Researcher: The target is a FeoA-like domain-containing protein from Sutterellaceae: MSETFTLDKAAIGNELEVVGVHAEGAPEDWEIWLEEIGFTAGEPCVVLQKAALGGDPIAVRIGVSTFALRLVEARCIEVRRRD

The starting antibody Fv, numbered sequentially along each chain, is: VH: QVQLPESGPRLVKPSETLSLTCSVSGEPIISLNNHWTWIRQHPGKGLEWIGNIYFKGRTLYSPSLKTRLTISIDTSKNQFYLRLNSATAADTAVYYCARGRHRNDVDAFLYSYFDVWGQGTTVTVSS VL: DIVMTQSPLSLPVTPGEPASISCRSSQSLLLDDDDNPLDWYLQKPGQSPQLLIYLASNRFSGVPDRFSGSGSGTYFTLKISRVEAEDVGVYYCMQKGRAPNTFGQGTKVEIK

A model of the two together, with the target as the first chain:
Amino acid sequence: MSETFTLDKAAIGNELEVVGVHAEGAPEDWEIWLEEIGFTAGEPCVVLQKAALGGDPIAVRIGVSTFALRLVEARCIEVRRRD
Amino acid sequence: QVQLPESGPRLVKPSETLSLTCSVSGEPIISLNNHWTWIRQHPGKGLEWIGNIYFKGRTLYSPSLKTRLTISIDTSKNQFYLRLNSATAADTAVYYCARGRHRNDVDAFLYSYFDVWGQGTTVTVSS
Amino acid sequence: DIVMTQSPLSLPVTPGEPASISCRSSQSLLLDDDDNPLDWYLQKPGQSPQLLIYLASNRFSGVPDRFSGSGSGTYFTLKISRVEAEDVGVYYCMQKGRAPNTFGQGTKVEIK
Repeated sequence: MSETFTLDKAAIGNELEVVGVHAEGAPEDWEIWLEEIGFTAGEPCVVLQKAALGGDPIAVRIGVSTFALRLVEARCIEVRRRD
Repeated sequence: QVQLPESGPRLVKPSETLSLTCSVSGEPIISLNNHWTWIRQHPGKGLEWIGNIYFKGRTLYSPSLKTRLTISIDTSKNQFYLRLNSATAADTAVYYCARGRHRNDVDAFLYSYFDVWGQGTTVTVSS
Repeated sequence: DIVMTQSPLSLPVTPGEPASISCRSSQSLLLDDDDNPLDWYLQKPGQSPQLLIYLASNRFSGVPDRFSGSGSGTYFTLKISRVEAEDVGVYYCMQKGRAPNTFGQGTKVEIK
């Protein structure tokens, strides 16, 4: 079983799989919204870019969509490397 | 020029179901940038959040109303709905639908704000 | 539930004067990224609410410069640098940090 980590810690270009979303300490609707836009267990994702200053926000592809996420938002998304 | 007209019966008898429709015009109800919300305003009192619906049908309800409350969405009609069972006089209010916008100028954020509101519809619960 | 308490509840003003409205939350609203999920809305007479300020201090598009928001944690302020006649109505703060979303009681601003 691959080690899991949060999306804010992912390197650019690593092919990942969503494990789940956990909004502990964050607004409750963040978990719902992240799941609604595609961050559900088993979905492939990859960090495409990080902003130059501080690496925040990050551009993330999930399925066929691309989103900019703040690191505090990405911290809610648990991922693992695919294979 | 997004508009959110509310519609439905203006008078509801006690113990019956309060049912309202919000028609979304000017944009598709399916949006990666928005969720949809019901808010009410009691006579002479302030605003109360009722609940949200997200475009794939997930909901988040006010705990005080959750046992009586259903919010639903029909993407083919570009509408979302409020049903509140077992109405009482305490449910008399002006009901607003609102758009919860998740996006700012350059980034998609999870934070949302209510940037478009319907005109409101008054529902009276009375014999 | 997070209780939002506004002060004052009624605020008579003379046009051209500054106005200040406070909003206190029963728990800290501060997020890990230093954002505070606290919005300000104005409901003019006979109208639906309209957004003025989001995340405590960000002016919404089209809102005049005379409106500013500040604060963090449990105490927040909306200021109007010079009140105009069109600013009358009821001002609400609202938190979105924890469900259920909750509004303050409202502050009625009116011309004295």

Modeller: All structures here are predicted, and every verdict on binding is computed from them rather than measured.

Researcher: What does VH R58I in CDR-H2 do?

Modeller: It is expected to reduce affinity sharply. VH R58 forms a salt bridge with target E35 and rests against I32 and E36, whereas the variant has no reliable placement. Isoleucine is shorter and uncharged, so it probably cannot serve this acidic helix.

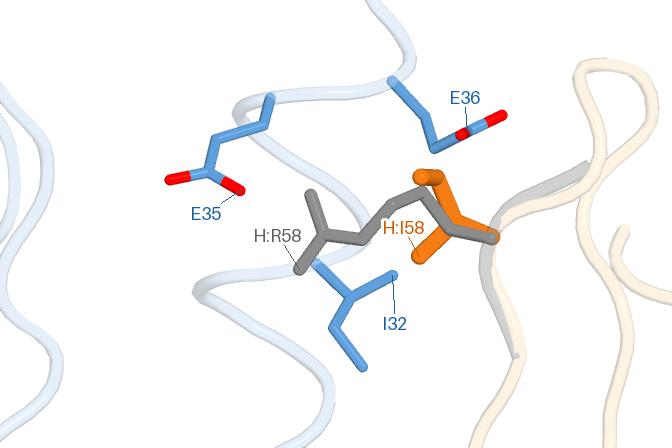
VH R58I is shown near target I32, E35 and E36, with the old side chain gray, the new one orange and target residues blue. Here and below, any dashes link polar atoms that lie close in one sampled model; the text goes by what most predictions agree on, which may be fewer bonds.

Researcher: How about VH Y54E with VL D33I?

Modeller: The predicted effect is strongly negative. VH Y54 hydrogen-bonds to target D29 and lies against I32, W33 and E36, while VL D33 pairs with target R70 and touches V72. The new contacts are uncertain. One swap brings negative charge to an acidic patch and the other removes a salt bridge, so either could be responsible.

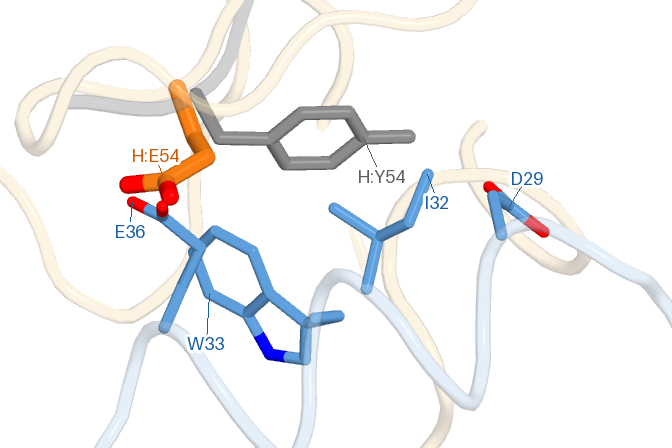
VH Y54E is overlaid on the earlier pose beside target D29, I32, W33 and E36.

Researcher: And VH H35Y, in CDR-H1?

Modeller: That is predicted to be highly deleterious. The histidine only grazes target D29 and W33, yet tyrosine leaves the docking unresolved. Such light contacts don't explain the loss, though the larger ring may crowd neighboring loops.

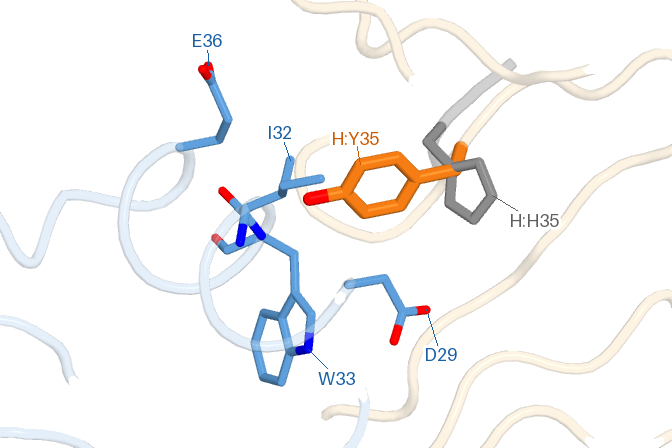
VH H35Y appears with target D29, I32, W33 and E36.

Researcher: What happens with VH Y54G and VH L60P?

Modeller: Together they are expected to reduce affinity greatly, and no dependable complex emerges. Glycine removes the ring that covers target I32 and W33. Proline replaces a leucine resting on target D29 and could distort the backbone. Their effects can't be separated.

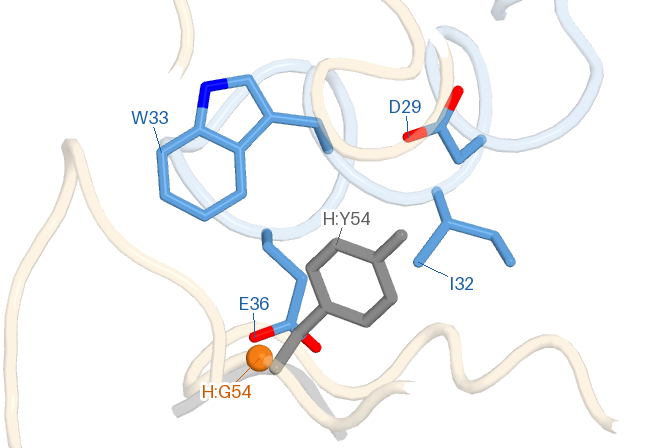
VH Y54G is superimposed on the earlier pose near target D29, I32, W33 and E36.

Researcher: Suppose the swaps are VH N34L and VH Y54W?

Modeller: The predicted effect is very negative, with no trustworthy binding arrangement. VH N34 only brushes target W33. Tryptophan keeps position 54 aromatic, but is bulkier and lacks the hydroxyl suited to target D29. That may matter, as may losing the polar asparagine.

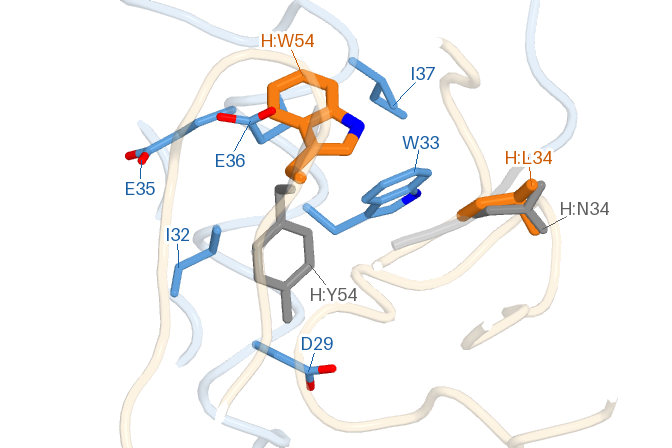
VH Y54W and N34L are set on the earlier pose alongside target D29, I32, W33 and E36.

Researcher: What about VH G57F alone?

Modeller: It is predicted to be severely deleterious. The glycine scarcely meets target E36, and the variant can't be placed reliably. Glycine permits backbone angles that other residues resist, so it may shape CDR-H2 between the contacting residues VH K56 and R58.

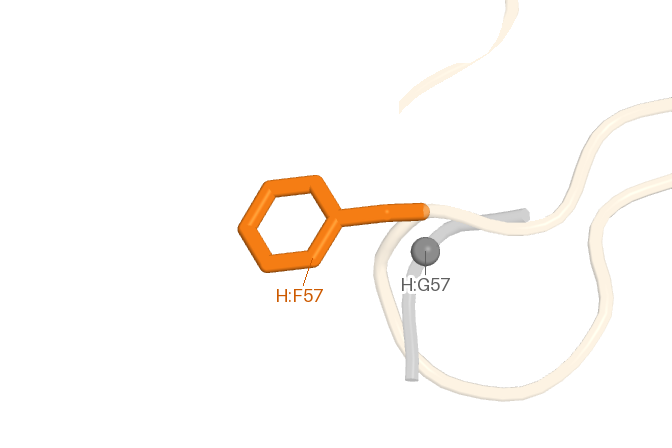
VH G57F is overlaid on the earlier pose, with no target residue close enough to draw.

Researcher: How do VH Y54P and VH D107E fare?

Modeller: They are expected to reduce affinity substantially, leaving the pose uncertain. VH D107 in CDR-H3 makes only glancing contact with target A68, and glutamate keeps its charge. Proline removes the tyrosine's ring and hydrogen bond, making it the likelier cause, though this round doesn't isolate it.

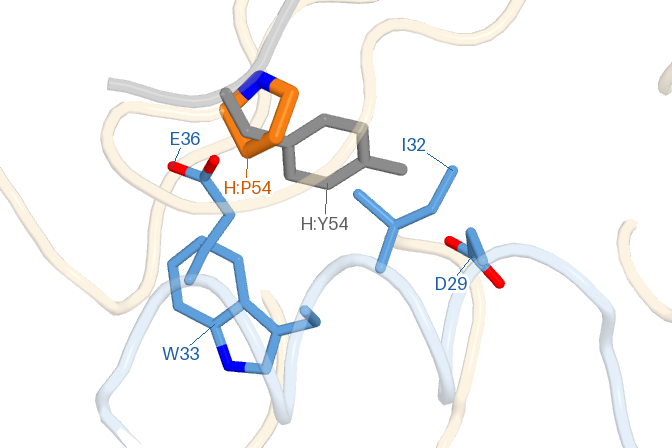
VH Y54P is placed on the earlier pose by target D29, I32, W33 and E36.

Researcher: And VH H102V, in CDR-H3?

Modeller: That swap is predicted to be neutral. Valine sits against target W33 as histidine does, suggesting that a small nonpolar group suffices. Backbone hydrogen bonds appear from VH L110 to target W30 and from VL A99 to target E28, without a net gain. The starting design remains the current lead.

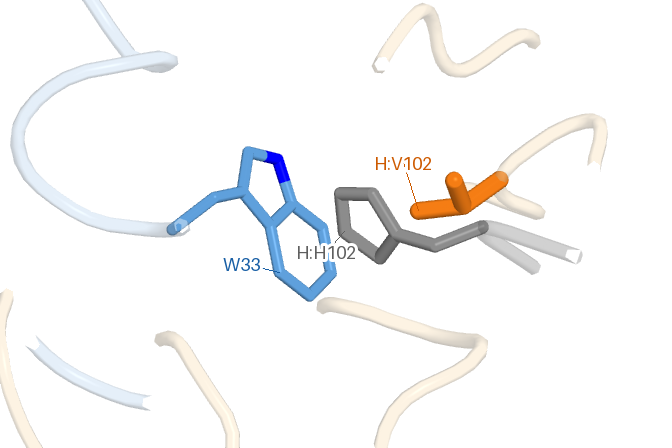
VH H102V is shown beside target W33.

Researcher: What comes of VH K56E with VH G57E?

Modeller: The predicted effect is heavily negative. VH K56 lies against target E36 and makes hydrogen bonds with it involving both backbones, while the variant has no convincing fit. Two new carboxylates probably repel the acidic helix, and losing the glycine could itself be enough.

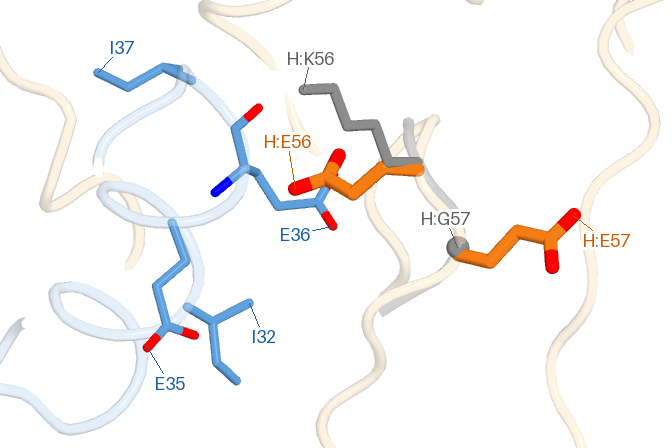
VH K56E and G57E are superimposed on the earlier pose near target I32, E35, E36 and I37.

Researcher: Next, VH L60F with VH Y111R?

Modeller: This pair is expected to reduce affinity markedly. VH L60 touches target D29, and VH Y111 skims target W30 and E73. Their replacements can't be positioned with confidence. Extra bulk at 60 or a charge beside the target's tryptophan might interfere, but the contacts don't settle it.

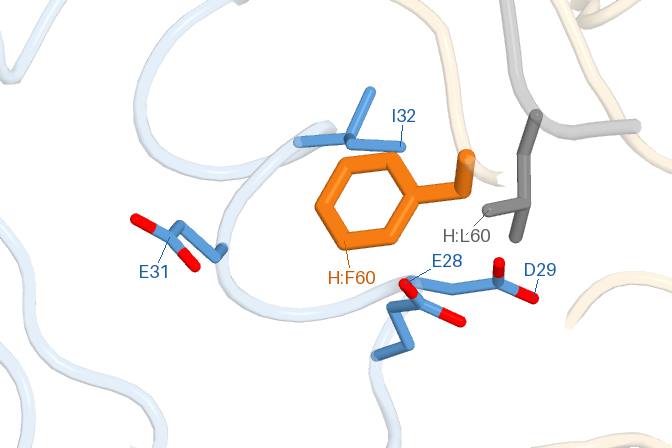
VH L60F appears among target E28, D29, E31 and I32.

Researcher: What about VH G57D and VH S112G?

Modeller: They are predicted to be strongly deleterious, again without a credible complex. The original residues only brush target E36 and D29, respectively. Aspartate adds negative charge, but uncharged phenylalanine at 57 also fares badly, so a need for glycine fits better. VH S112G may contribute too.

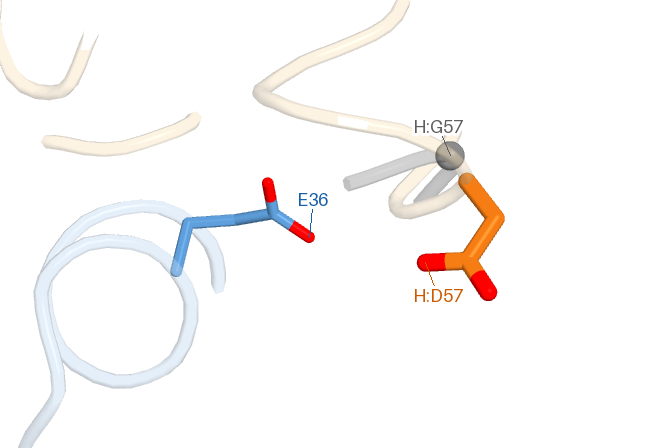
VH G57D is overlaid on the earlier pose with target E36.

Researcher: And VL G97L, in CDR-L3?

Modeller: It is expected to enhance affinity. Glycine hardly reaches target P27, whereas the leucine's backbone hydrogen-bonds to that of target E28. Further hydrogen bonds link VL R98 to target A26, VL A99 to E28, and VH F109 to E73. Leucine may steady its loop against the target's. This becomes the current lead.

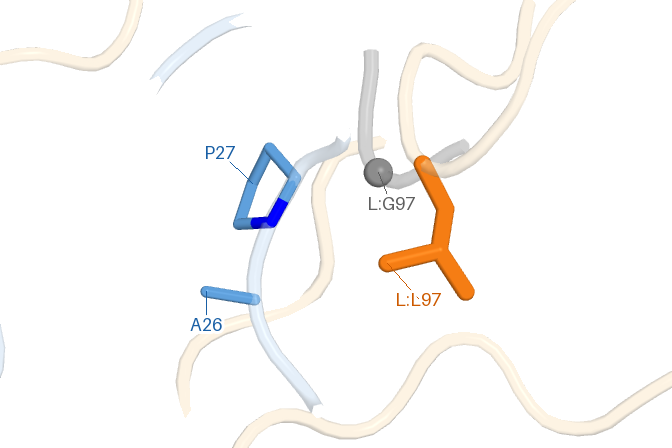
VL G97L is shown next to target A26 and P27.

Researcher: On that lead, what do VH H102V and VH F109V do?

Modeller: Their predicted effect is positive. Here VH H102 has no consistent contact, while valine meets target W33. VH F109 touches target F67 and bonds to E73 through its backbone, whereas V109 nestles against W30. VH L110 gains a backbone hydrogen bond to target W30, though VH Y54 loses its packing against E36 and VL D35 its salt bridge with R70.

Compact nonpolar side chains seem to suit the two tryptophans. H102V is neutral alone, but on a different background, so F109V can't take sole credit. Both enter the current lead.

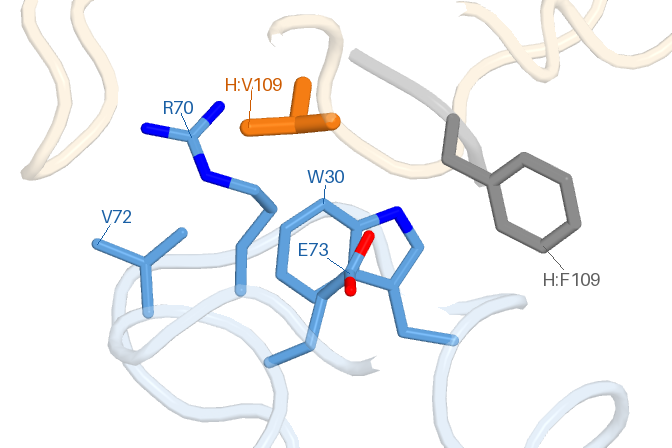
VH F109V is shown near target W30, R70, V72 and E73, with the old binder laid onto the new pose.

Researcher: How about VH K56S with VL P37F?

Modeller: The combination is predicted to be beneficial. Serine keeps the lysine's packing and backbone hydrogen bond with target E36, and its hydroxyl offers another. In CDR-L1, proline lacks a steady contact, but phenylalanine lies against target P27 and W30, plausibly burying nonpolar surface.

VH S112 now meets target W33, VL L31 reaches V72, and VL D34 pairs with R70. Meanwhile, VH F55 leaves target W33 and I37, and VH R58 loses a backbone hydrogen bond to E36. Either swap could drive the gain, and both join the current lead.

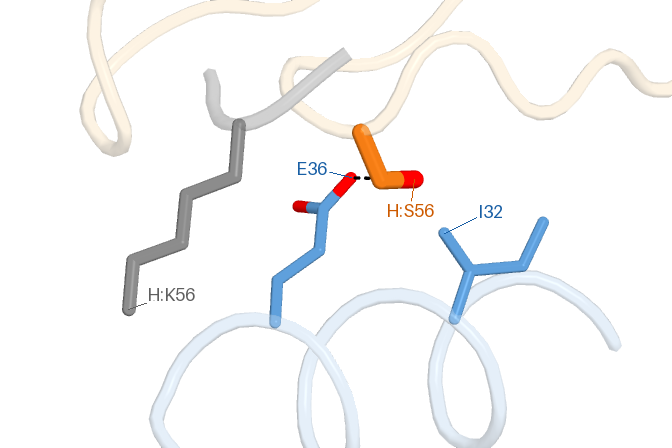
VH K56S appears beside target I32 and E36.

Researcher: And VH S56G with VL L97G?

Modeller: That is expected to reduce affinity. VH G56 retains only the backbone hydrogen bond to target E36. VL L97 by now rests on target P27, which glycine merely skims, and VL R98 loses its hold on target G25. Both removed side chains probably help, in unknown proportions. The current lead stands.

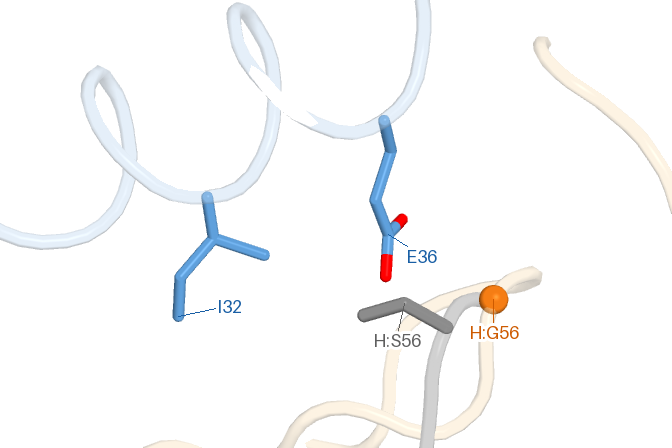
VH S56G is shown with target I32 and E36.

Researcher: Which design is best overall?

Modeller: The one carrying VH K56S, H102V and F109V with VL P37F and G97L. It is expected to enhance affinity greatly over the start, although its modelled interface is only moderately certain.

Its sequence is: VH: QVQLPESGPRLVKPSETLSLTCSVSGEPIISLNNHWTWIRQHPGKGLEWIGNIYFSGRTLYSPSLKTRLTISIDTSKNQFYLRLNSATAADTAVYYCARGRVRNDVDAVLYSYFDVWGQGTTVTVSS VL: DIVMTQSPLSLPVTPGEPASISCRSSQSLLLDDDDNFLDWYLQKPGQSPQLLIYLASNRFSGVPDRFSGSGSGTYFTLKISRVEAEDVGVYYCMQKLRAPNTFGQGTKVEIK

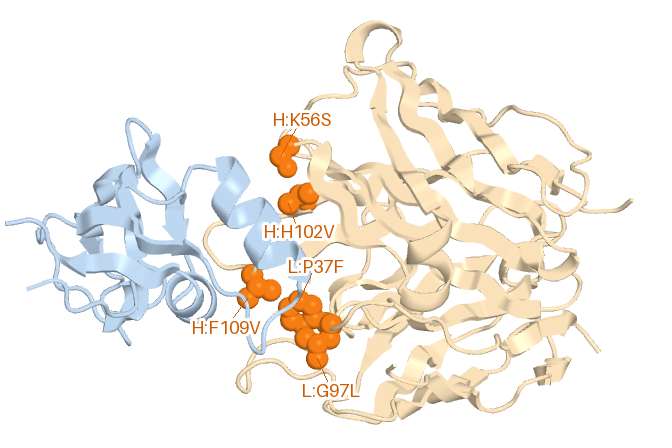
The final complex shows the target in pale blue, the binder in pale orange and side chains that differ from the start as orange spheres.

Researcher: What does this target want from a binder?

Modeller: The predictions favor nonpolar cover for target P27, W30 and W33: valines at VH 102 and 109, leucines at VH 110 and VL 97, and an aromatic ring at VL 37. Along the acidic helix, they favor VH Y54 for target D29, a hydrogen-bond donor such as VH S56 for E36, and positively charged VH R58 for E35. Acidic VL D32 and D34 complement target R75 and R70, while CDR-L3 hydrogen-bonds to target G25, A26 and E28.

They disfavor replacing VH R58 with isoleucine, enlarging VH H35 to tyrosine, or giving up VH G57. Replacing VH Y54 or adding acidic residues to CDR-H2 also looks unfavorable, though that evidence comes only from paired swaps.